# Side-chain recognition between a minibinder and a double zinc ribbon protein

The starting design was a 68-residue minibinder that set its β-strands against a loop-rich surface of its target, a double zinc ribbon domain-containing protein from unclassified Elusimicrobiota. Every judgment of binding here, like every structure, came from prediction rather than measurement.

Target: MGFLTEAALHILLPRACAHCRGDIPLGDAEVLCLSCRELLPEPPDPACLRCGGTLGVRRDFCRSCAGRLFACRLVRAAAAHRGPAVSLVHAFKFRGLPCAARAAGRFMAREFARHGELAGFDALVPVPLHPRRERQRGYNQAEILAREVAAATGLPIMCFLERRHGKGPAWRMGKEERQTELSGAFAVRSGCEKDTTGKRLLLIDDVCATATTLEECARALREAGAADAAGWVFARA

Starting design: MKAIVQVEEDFTYKSVEVDSLEALRKAIGNKKAFIYRKKKGEVVPSSSTQLTLEEAEKEFKELVKKYN

Backbone model:
Amino acid sequence: MGFLTEAALHILLPRACAHCRGDIPLGDAEVLCLSCRELLPEPPDPACLRCGGTLGVRRDFCRSCAGRLFACRLVRAAAAHRGPAVSLVHAFKFRGLPCAARAAGRFMAREFARHGELAGFDALVPVPLHPRRERQRGYNQAEILAREVAAATGLPIMCFLERRHGKGPAWRMGKEERQTELSGAFAVRSGCEKDTTGKRLLLIDDVCATATTLEECARALREAGAADAAGWVFARA
Amino acid sequence: MKAIVQVEEDFTYKSVEVDSLEALRKAIGNKKAFIYRKKKGEVVPSSSTQLTLEEAEKEFKELVKKYN
């Protein structure tokens, strides 16, 4: 049913590649043409062994990770946030195209097996979007990404987290106050605490710039009793 | 041979590089950890679960044999 309807719409309403504007073939659920999909960049290399961020020479951990304690054990990405990866993210974040999030999620699913340290997780946990943003956008892209990864891995999706009003003292001066600004922005949903206990949980998000969001999500999961928390994202900035 | 251990402390992890069984014992103690080996840019995950010290020593010995 959906295939035949999609084919009819494609013929009447041709789609252009989100990156190069070339045609998308009939029946192809992708948002990037084949050439641009092949140009999706590898994640940063060399990369921080904890957060996956770009490294300078001769170190295993970036300055933000070296010698520090984290609830989010590691972050891995399917791509670097460059070129066609930026175009996909722009499409689902700002152009209202959830099909772009499905395309990014399929790429994450294909790349998943290349990251052996992601083995052994019990469930996928999409990072919640602020409720106002989700209403404006009409979807949470992290849930869409998680569905595609779940379909390929067989891992269940557990929507355990909610975005709270994480208002820190943003107008107060001082580095310590700004550093705690995001504290408490996420919590495990009431009644889900038992379901998180003892589980190894893989957070799913679209773009990781500083890993602060993933860390706050992981803290919430770990404090509720999760045995492990890590992140799998589409793109590392 | 060097390995990286992510040692669990409460609900967080600290990443430590270790180059011997003695360093491994000191880093982990009575806690749990994940183990990785890195050499010349190759990252080899050695555990998908948290290991006790005894389990980590066994894994470290296997890594030494595999990557010597």

On the binder's second strand, Tyr13 paired its backbone with target Phe70 and rested against target Arg73 and Arg222. Binder Gln6, Phe34 and Tyr36 also met Arg73, while binder Glu8 formed a salt bridge with Arg222. Binder Ile4 covered target Leu49, Asp60 and Phe61, and binder Pro45 lay against target Gly116 and Glu117. Each trial modified the working design, the best sequence up to that point.

## 1. Gln6→Tyr + Phe34→Gln

Gln6 hydrogen-bonded to the backbone and side chain of target Arg73, and Phe34 touched target Arg73, Arg200 and Asp228. Computed binding went down sharply. The variant could not be placed reliably, perhaps because both substitutions disturbed the surroundings of Arg73.

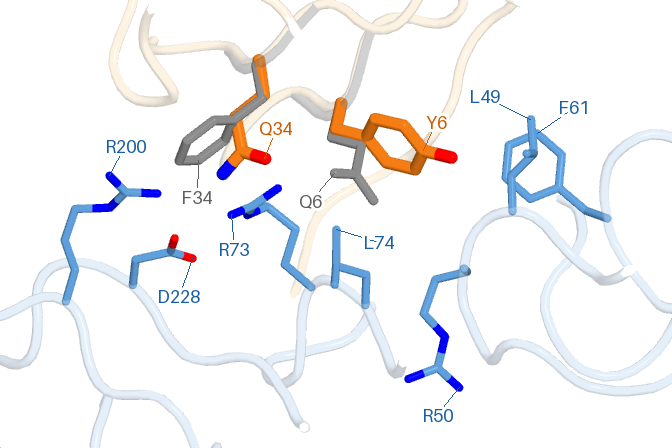
Gln6→Tyr + Phe34→Gln laid onto the earlier pose, with old side chains gray, new ones orange and target residues, including Arg73, Arg200 and Asp228, blue. These views use one predicted model apiece and draw its polar contacts as dashes; the description keeps to bonds found in a majority of the models.

## 2. Tyr13→Ile + Pro45→His

Besides meeting the two arginines, Tyr13 hydrogen-bonded to target Asp228 and the Ala227 backbone; Pro45 touched target Gly116 and Glu117. Predicted affinity was far lower, and no dependable pose emerged. Isoleucine may be a poor replacement for a flat ring, though the histidine could also have been responsible.

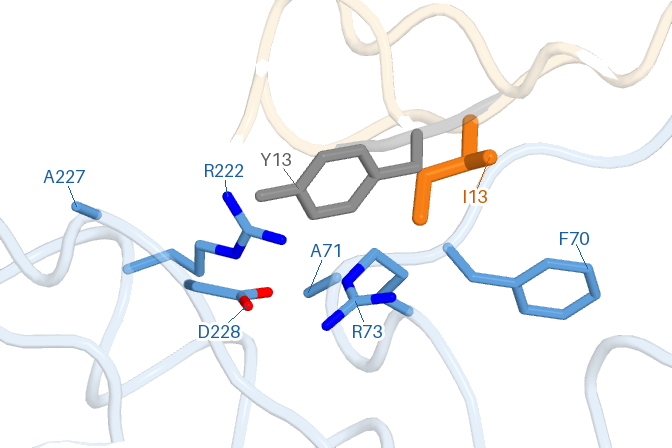
Tyr13→Ile near target Phe70, Arg73 and Arg222.

## 3. Ser15→Asn + Phe34→Val

Ser15 lay against target Phe61, and Phe34 against target Arg73, Arg200 and Asp228. The pair was predicted to be deleterious. The binding geometry was uncertain, but valine plausibly lacked the reach of the ring.

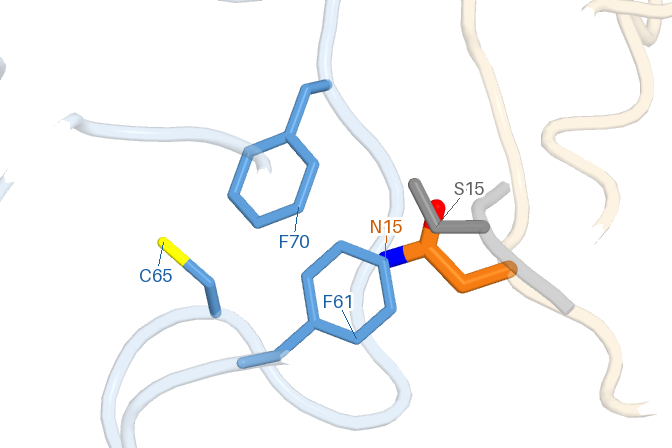
Ser15→Asn beside target Phe61, Cys65 and Phe70.

## 4. Ile4→Arg + Gln6→Arg

On the first strand, Ile4 covered target Leu49, Asp60 and Phe61, while Gln6 held target Arg73. These substitutions were computed to be strongly unfavorable and gave no trustworthy pose. Lost hydrophobic contact and repulsion from Arg73 are both possible causes.

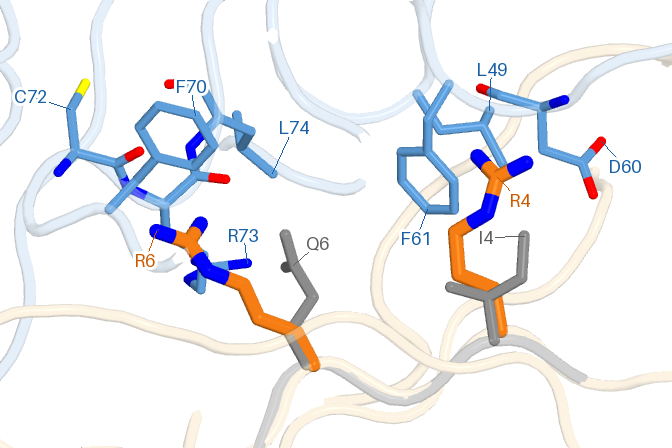
Ile4→Arg + Gln6→Arg laid onto the earlier pose, near target Leu49, Phe61 and Arg73.

## 5. Tyr13→Val + Ser48→Trp

Tyr13 leaned on target Arg73 and Arg222, while the loop residue Ser48 touched target Ala119 and bonded through its backbone to target Arg200. The change was expected to reduce affinity greatly. Without a credible complex, loss of the ring could not be distinguished from crowding by tryptophan.

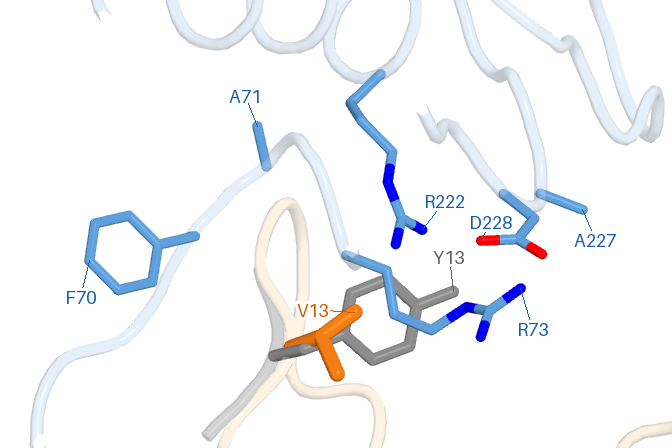
Tyr13→Val among target Arg73, Arg222 and Asp228.

## 6. Tyr13→Phe + Thr49→Gly

The Tyr13 hydroxyl bonded to target Ala227 and Asp228, whereas binder Thr49 only grazed target Arg200. Computed binding went up, and the variant became the working design. Phe13 gave up the hydroxyl's bonds but kept the backbone pairing and both arginine contacts; Gly49 remained peripheral. The hydroxyl may not have repaid the cost of shedding water, although glycine could have helped by relaxing its loop.

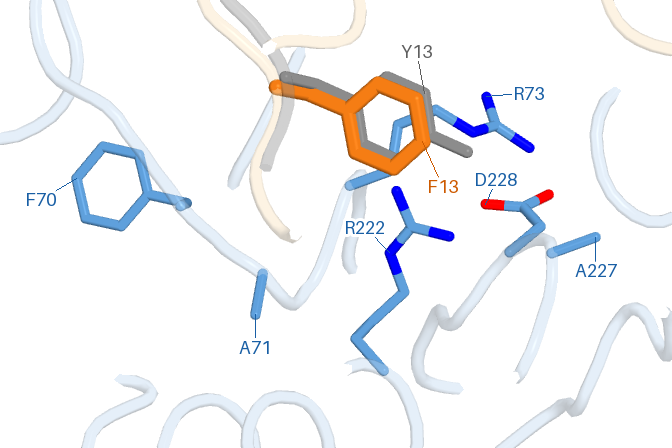
Tyr13→Phe beside target Arg73, Ala227 and Asp228.

## 7. Phe13→Leu + Ser48→Lys

Phe13 engaged target Phe70, Arg73 and Arg222, and Ser48 now merely brushed target Arg200. Predicted affinity was much lower, with no well-defined pose. Leucine lacks an aromatic face to lay against arginine, and lysine may have been repelled by Arg200.

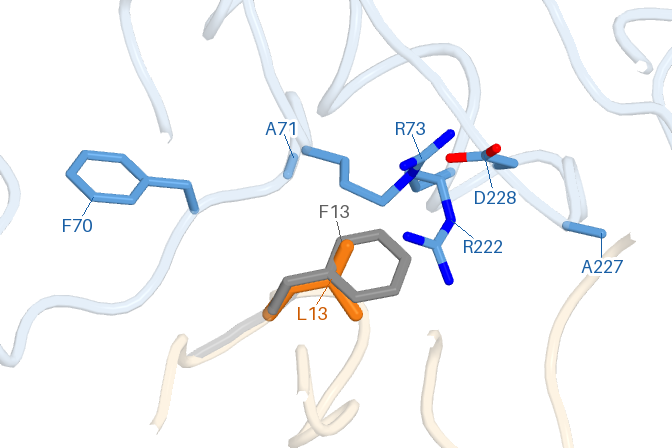
Phe13→Leu near target Phe70, Arg73 and Arg222.

## 8. Asp10→Trp + Phe13→Tyr

The backbone of Asp10, in a binder loop, bonded to target Arg222, which Phe13 also touched. This combination was predicted to be severely deleterious. Tyr13 regained its bonds to target Ala227 and Asp228, but Trp10 lost the backbone bond and scarcely reached Arg222. A disturbed loop, the returning hydroxyl or both may have been at fault.

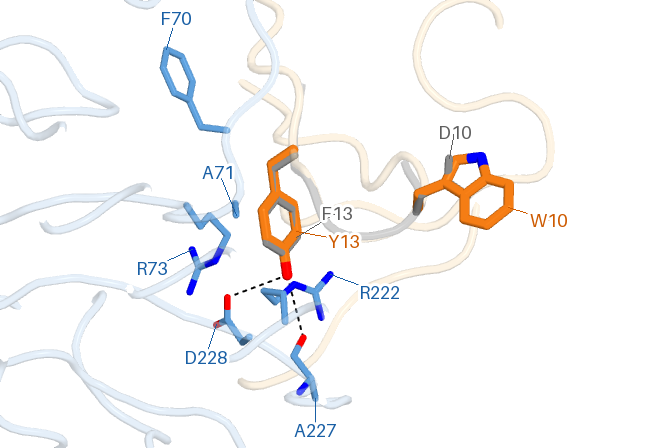
Asp10→Trp + Phe13→Tyr with target Arg222, Ala227 and Asp228.

## 9. Gln6→Glu + Glu8→Gln

Gln6 hydrogen-bonded to target Arg73, and Glu8 paired with target Arg222. Computed binding went down steeply, leaving the pose unresolved. Net charge was unchanged, so placement probably mattered: glutamine cannot form the salt bridge, and a glutamate side chain cannot donate a hydrogen bond to a backbone carbonyl.

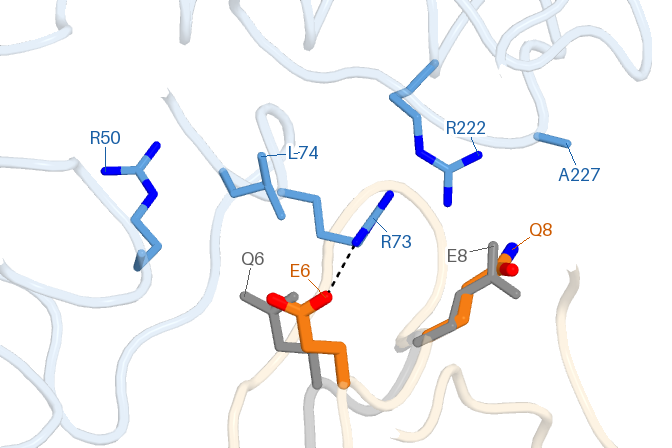
Gln6→Glu + Glu8→Gln near target Arg73 and Arg222.

## 10. Phe34→Tyr + Glu42→Gly

Phe34 rested on target Arg73, Arg200 and Asp228, while Glu42 had no consistent partner. The substitutions were expected to enhance affinity, and both were carried forward. Tyr34 preserved the ring contacts and added hydrogen bonds to Arg200 and Asp228; Gly42 just skimmed target Leu49. A hydroxyl that both donates and accepts plausibly suited these charged neighbors, though its effect was not isolated.

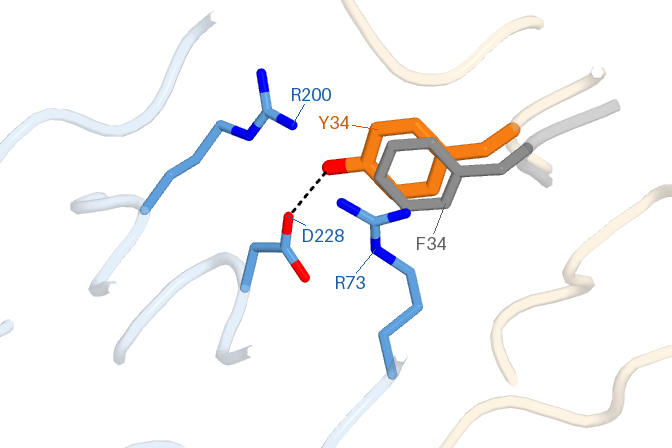
Phe34→Tyr against target Arg73, Arg200 and Asp228.

## 11. Phe11→Tyr + Val43→Asn

Phe11 met the target's helical Arg222 and Glu223, and Val43 touched target Leu49 and Glu117. The result was computed to be unfavorable. Tyr11 gained a hydrogen bond to Glu223 and contact with target Arg219, while Asn43 bonded to Glu117 but left Leu49. The new polar bonds may not have compensated for that lost hydrophobic contact.

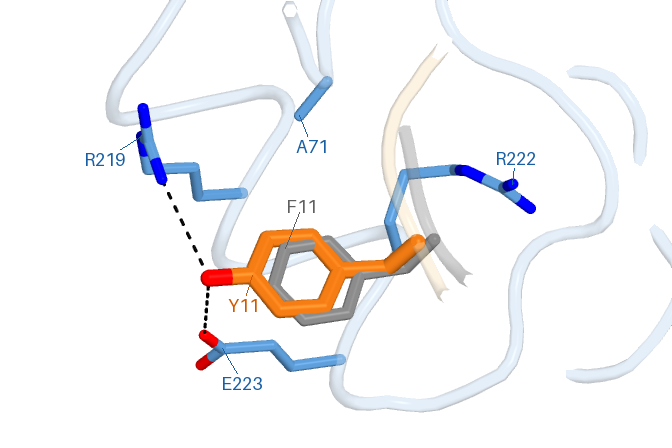
Phe11→Tyr beside target Arg219, Arg222 and Glu223.

## 12. Glu8→Gln + Val43→Lys

Glu8 supplied the salt bridge to target Arg222, and Val43 sat against target Leu49 and Glu117. Predicted affinity was far lower, and the binder found no convincing placement. Neutralizing Glu8 and putting a charge beside Leu49 could each have contributed.

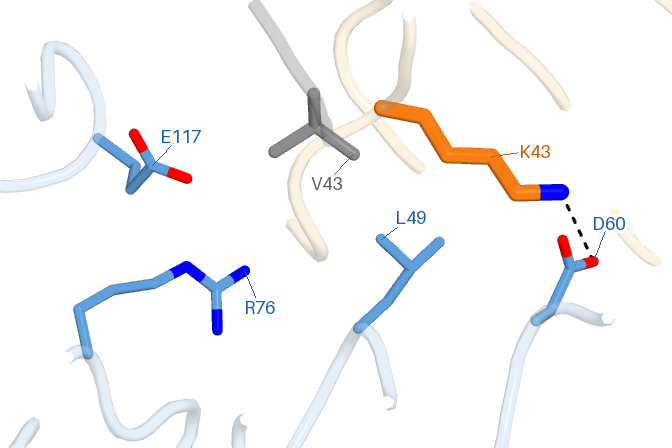
Val43→Lys near target Leu49, Arg76 and Glu117.

## 13. Glu9→Ser + Glu17→Thr

Glu9 touched target Leu69, and Glu17 lay near the similarly charged target Asp60. The pair was predicted to be beneficial and joined the working design. Thr17 hydrogen-bonded to Asp60, and binder Lys38 settled against the same residue. Ser9 made no lasting contact, and binder Tyr34 lost its hold on target Arg200. Relief of repulsion at Asp60 is a likely explanation, although the substitutions were not tested separately.

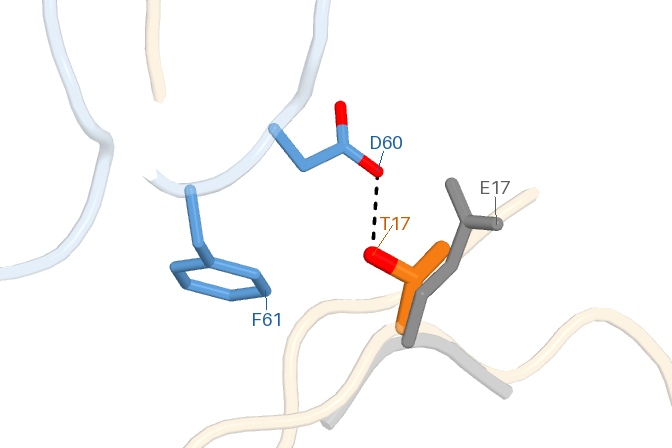
Glu17→Thr beside target Asp60 and Phe61.

## 14. Phe11→Lys + Tyr36→Phe

Phe11 contacted target Arg222 and Glu223; Tyr36 bonded to target Arg73 and touched target Glu117. Computed binding went up, so both substitutions were retained. Lys11 kept a backbone bond to Arg222 but left Glu223, and Phe36 kept only the Glu117 contact. These contacts do not explain the gain.

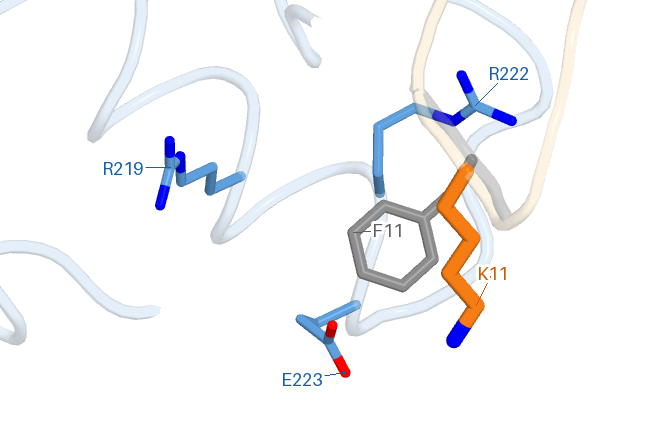
Phe11→Lys near target Arg219, Arg222 and Glu223.

## 15. Phe13→Val + Lys14→His

Phe13 paired with target Phe70 and touched target Arg73, while Lys14 lay along target Gly67 and Leu69. The change was expected to reduce affinity. Val13 kept both partners, but His14 lost Gly67. Elsewhere, binder Lys11 traded its bond to target Arg222 for contact with Glu223, and binder Tyr34 and Lys38 lost packing against target Asp228 and Asp60, respectively. Either substitution may have shifted how the binder sat.

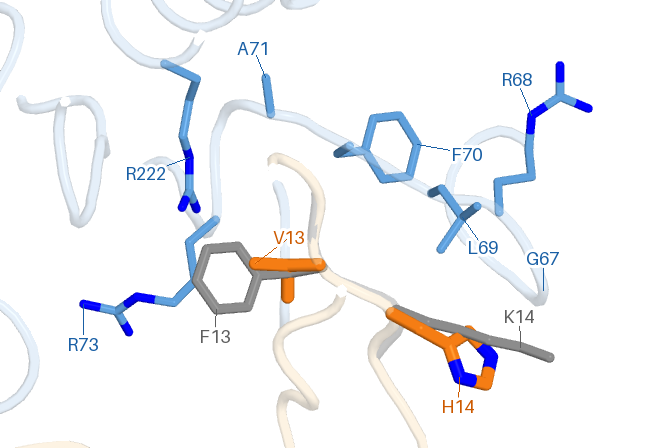
Phe13→Val + Lys14→His with target Gly67, Leu69, Phe70 and Arg73.

## 16. Lys11→Gln + Thr12→Phe

Lys11 bonded through its backbone to target Arg222, and Thr12 touched target Leu69 and Phe70. The pair was predicted to be roughly neutral and was not kept. Gln11 added a bond to the Arg222 backbone, and Phe12 extended to target Ala71 and Arg219. Binder Phe13 and Tyr34 regained target Arg222 and Arg200, respectively, while binder Lys14 lost Leu69. The broader contact apparently brought no net advantage.

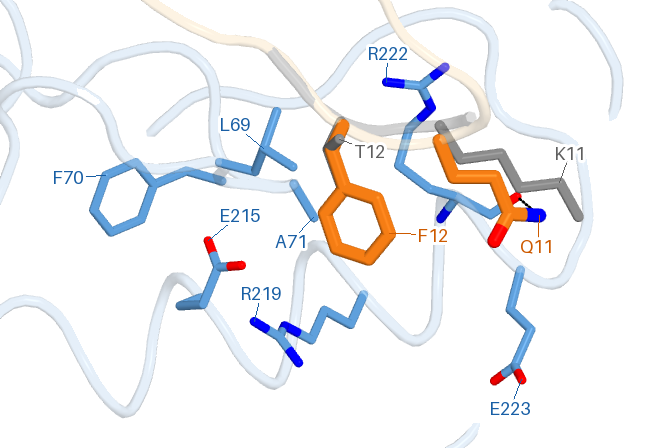
Lys11→Gln + Thr12→Phe near target Leu69, Ala71, Arg219 and Arg222.

## What the target wants from a binder

The best design came from trial 14 and had far higher predicted affinity than the start. It carried Glu9→Ser + Phe11→Lys + Tyr13→Phe + Glu17→Thr + Phe34→Tyr + Tyr36→Phe + Glu42→Gly + Thr49→Gly.

Final design: MKAIVQVESDKTFKSVTVDSLEALRKAIGNKKAYIFRKKKGGVVPSSSGQLTLEEAEKEFKELVKKYN

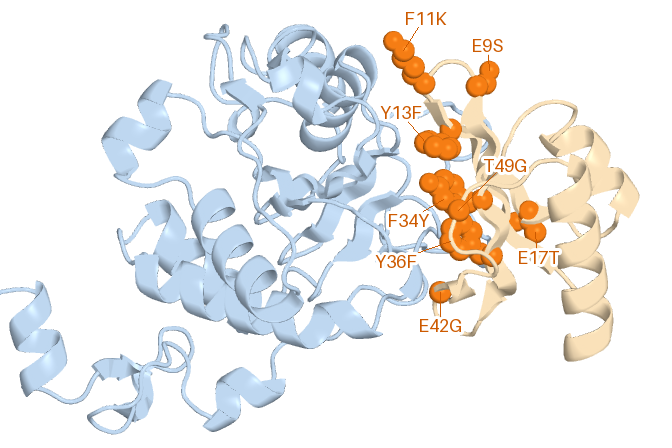
The final complex, with the target pale blue, the binder pale orange and side chains that differ from the start as orange spheres.

Because substitutions came in pairs, preferences at single positions remain inferences. The predictions favored an interface organized around target Arg73 and Arg222. On the binder, this meant an amide at position 6, a carboxylate at 8, phenylalanine at 13 with its backbone paired to target Phe70, and tyrosine at 34 reaching target Asp228. They also favored hydrophobic side chains at binder positions 4 and 43 against target Leu49, and a small, neutral polar residue at 17, with binder Lys38, beside target Asp60. Position 11 tolerated lysine or glutamine, and position 36 needed no hydroxyl.

The predictions disfavored variants that removed the ring at binder position 13 or 34, replaced Gln6, neutralized Glu8, or made position 4 or 43 polar or charged. An acid facing target Asp60 also seemed best avoided. Additional hydrogen bonds were not, by themselves, a reliable route to higher predicted affinity.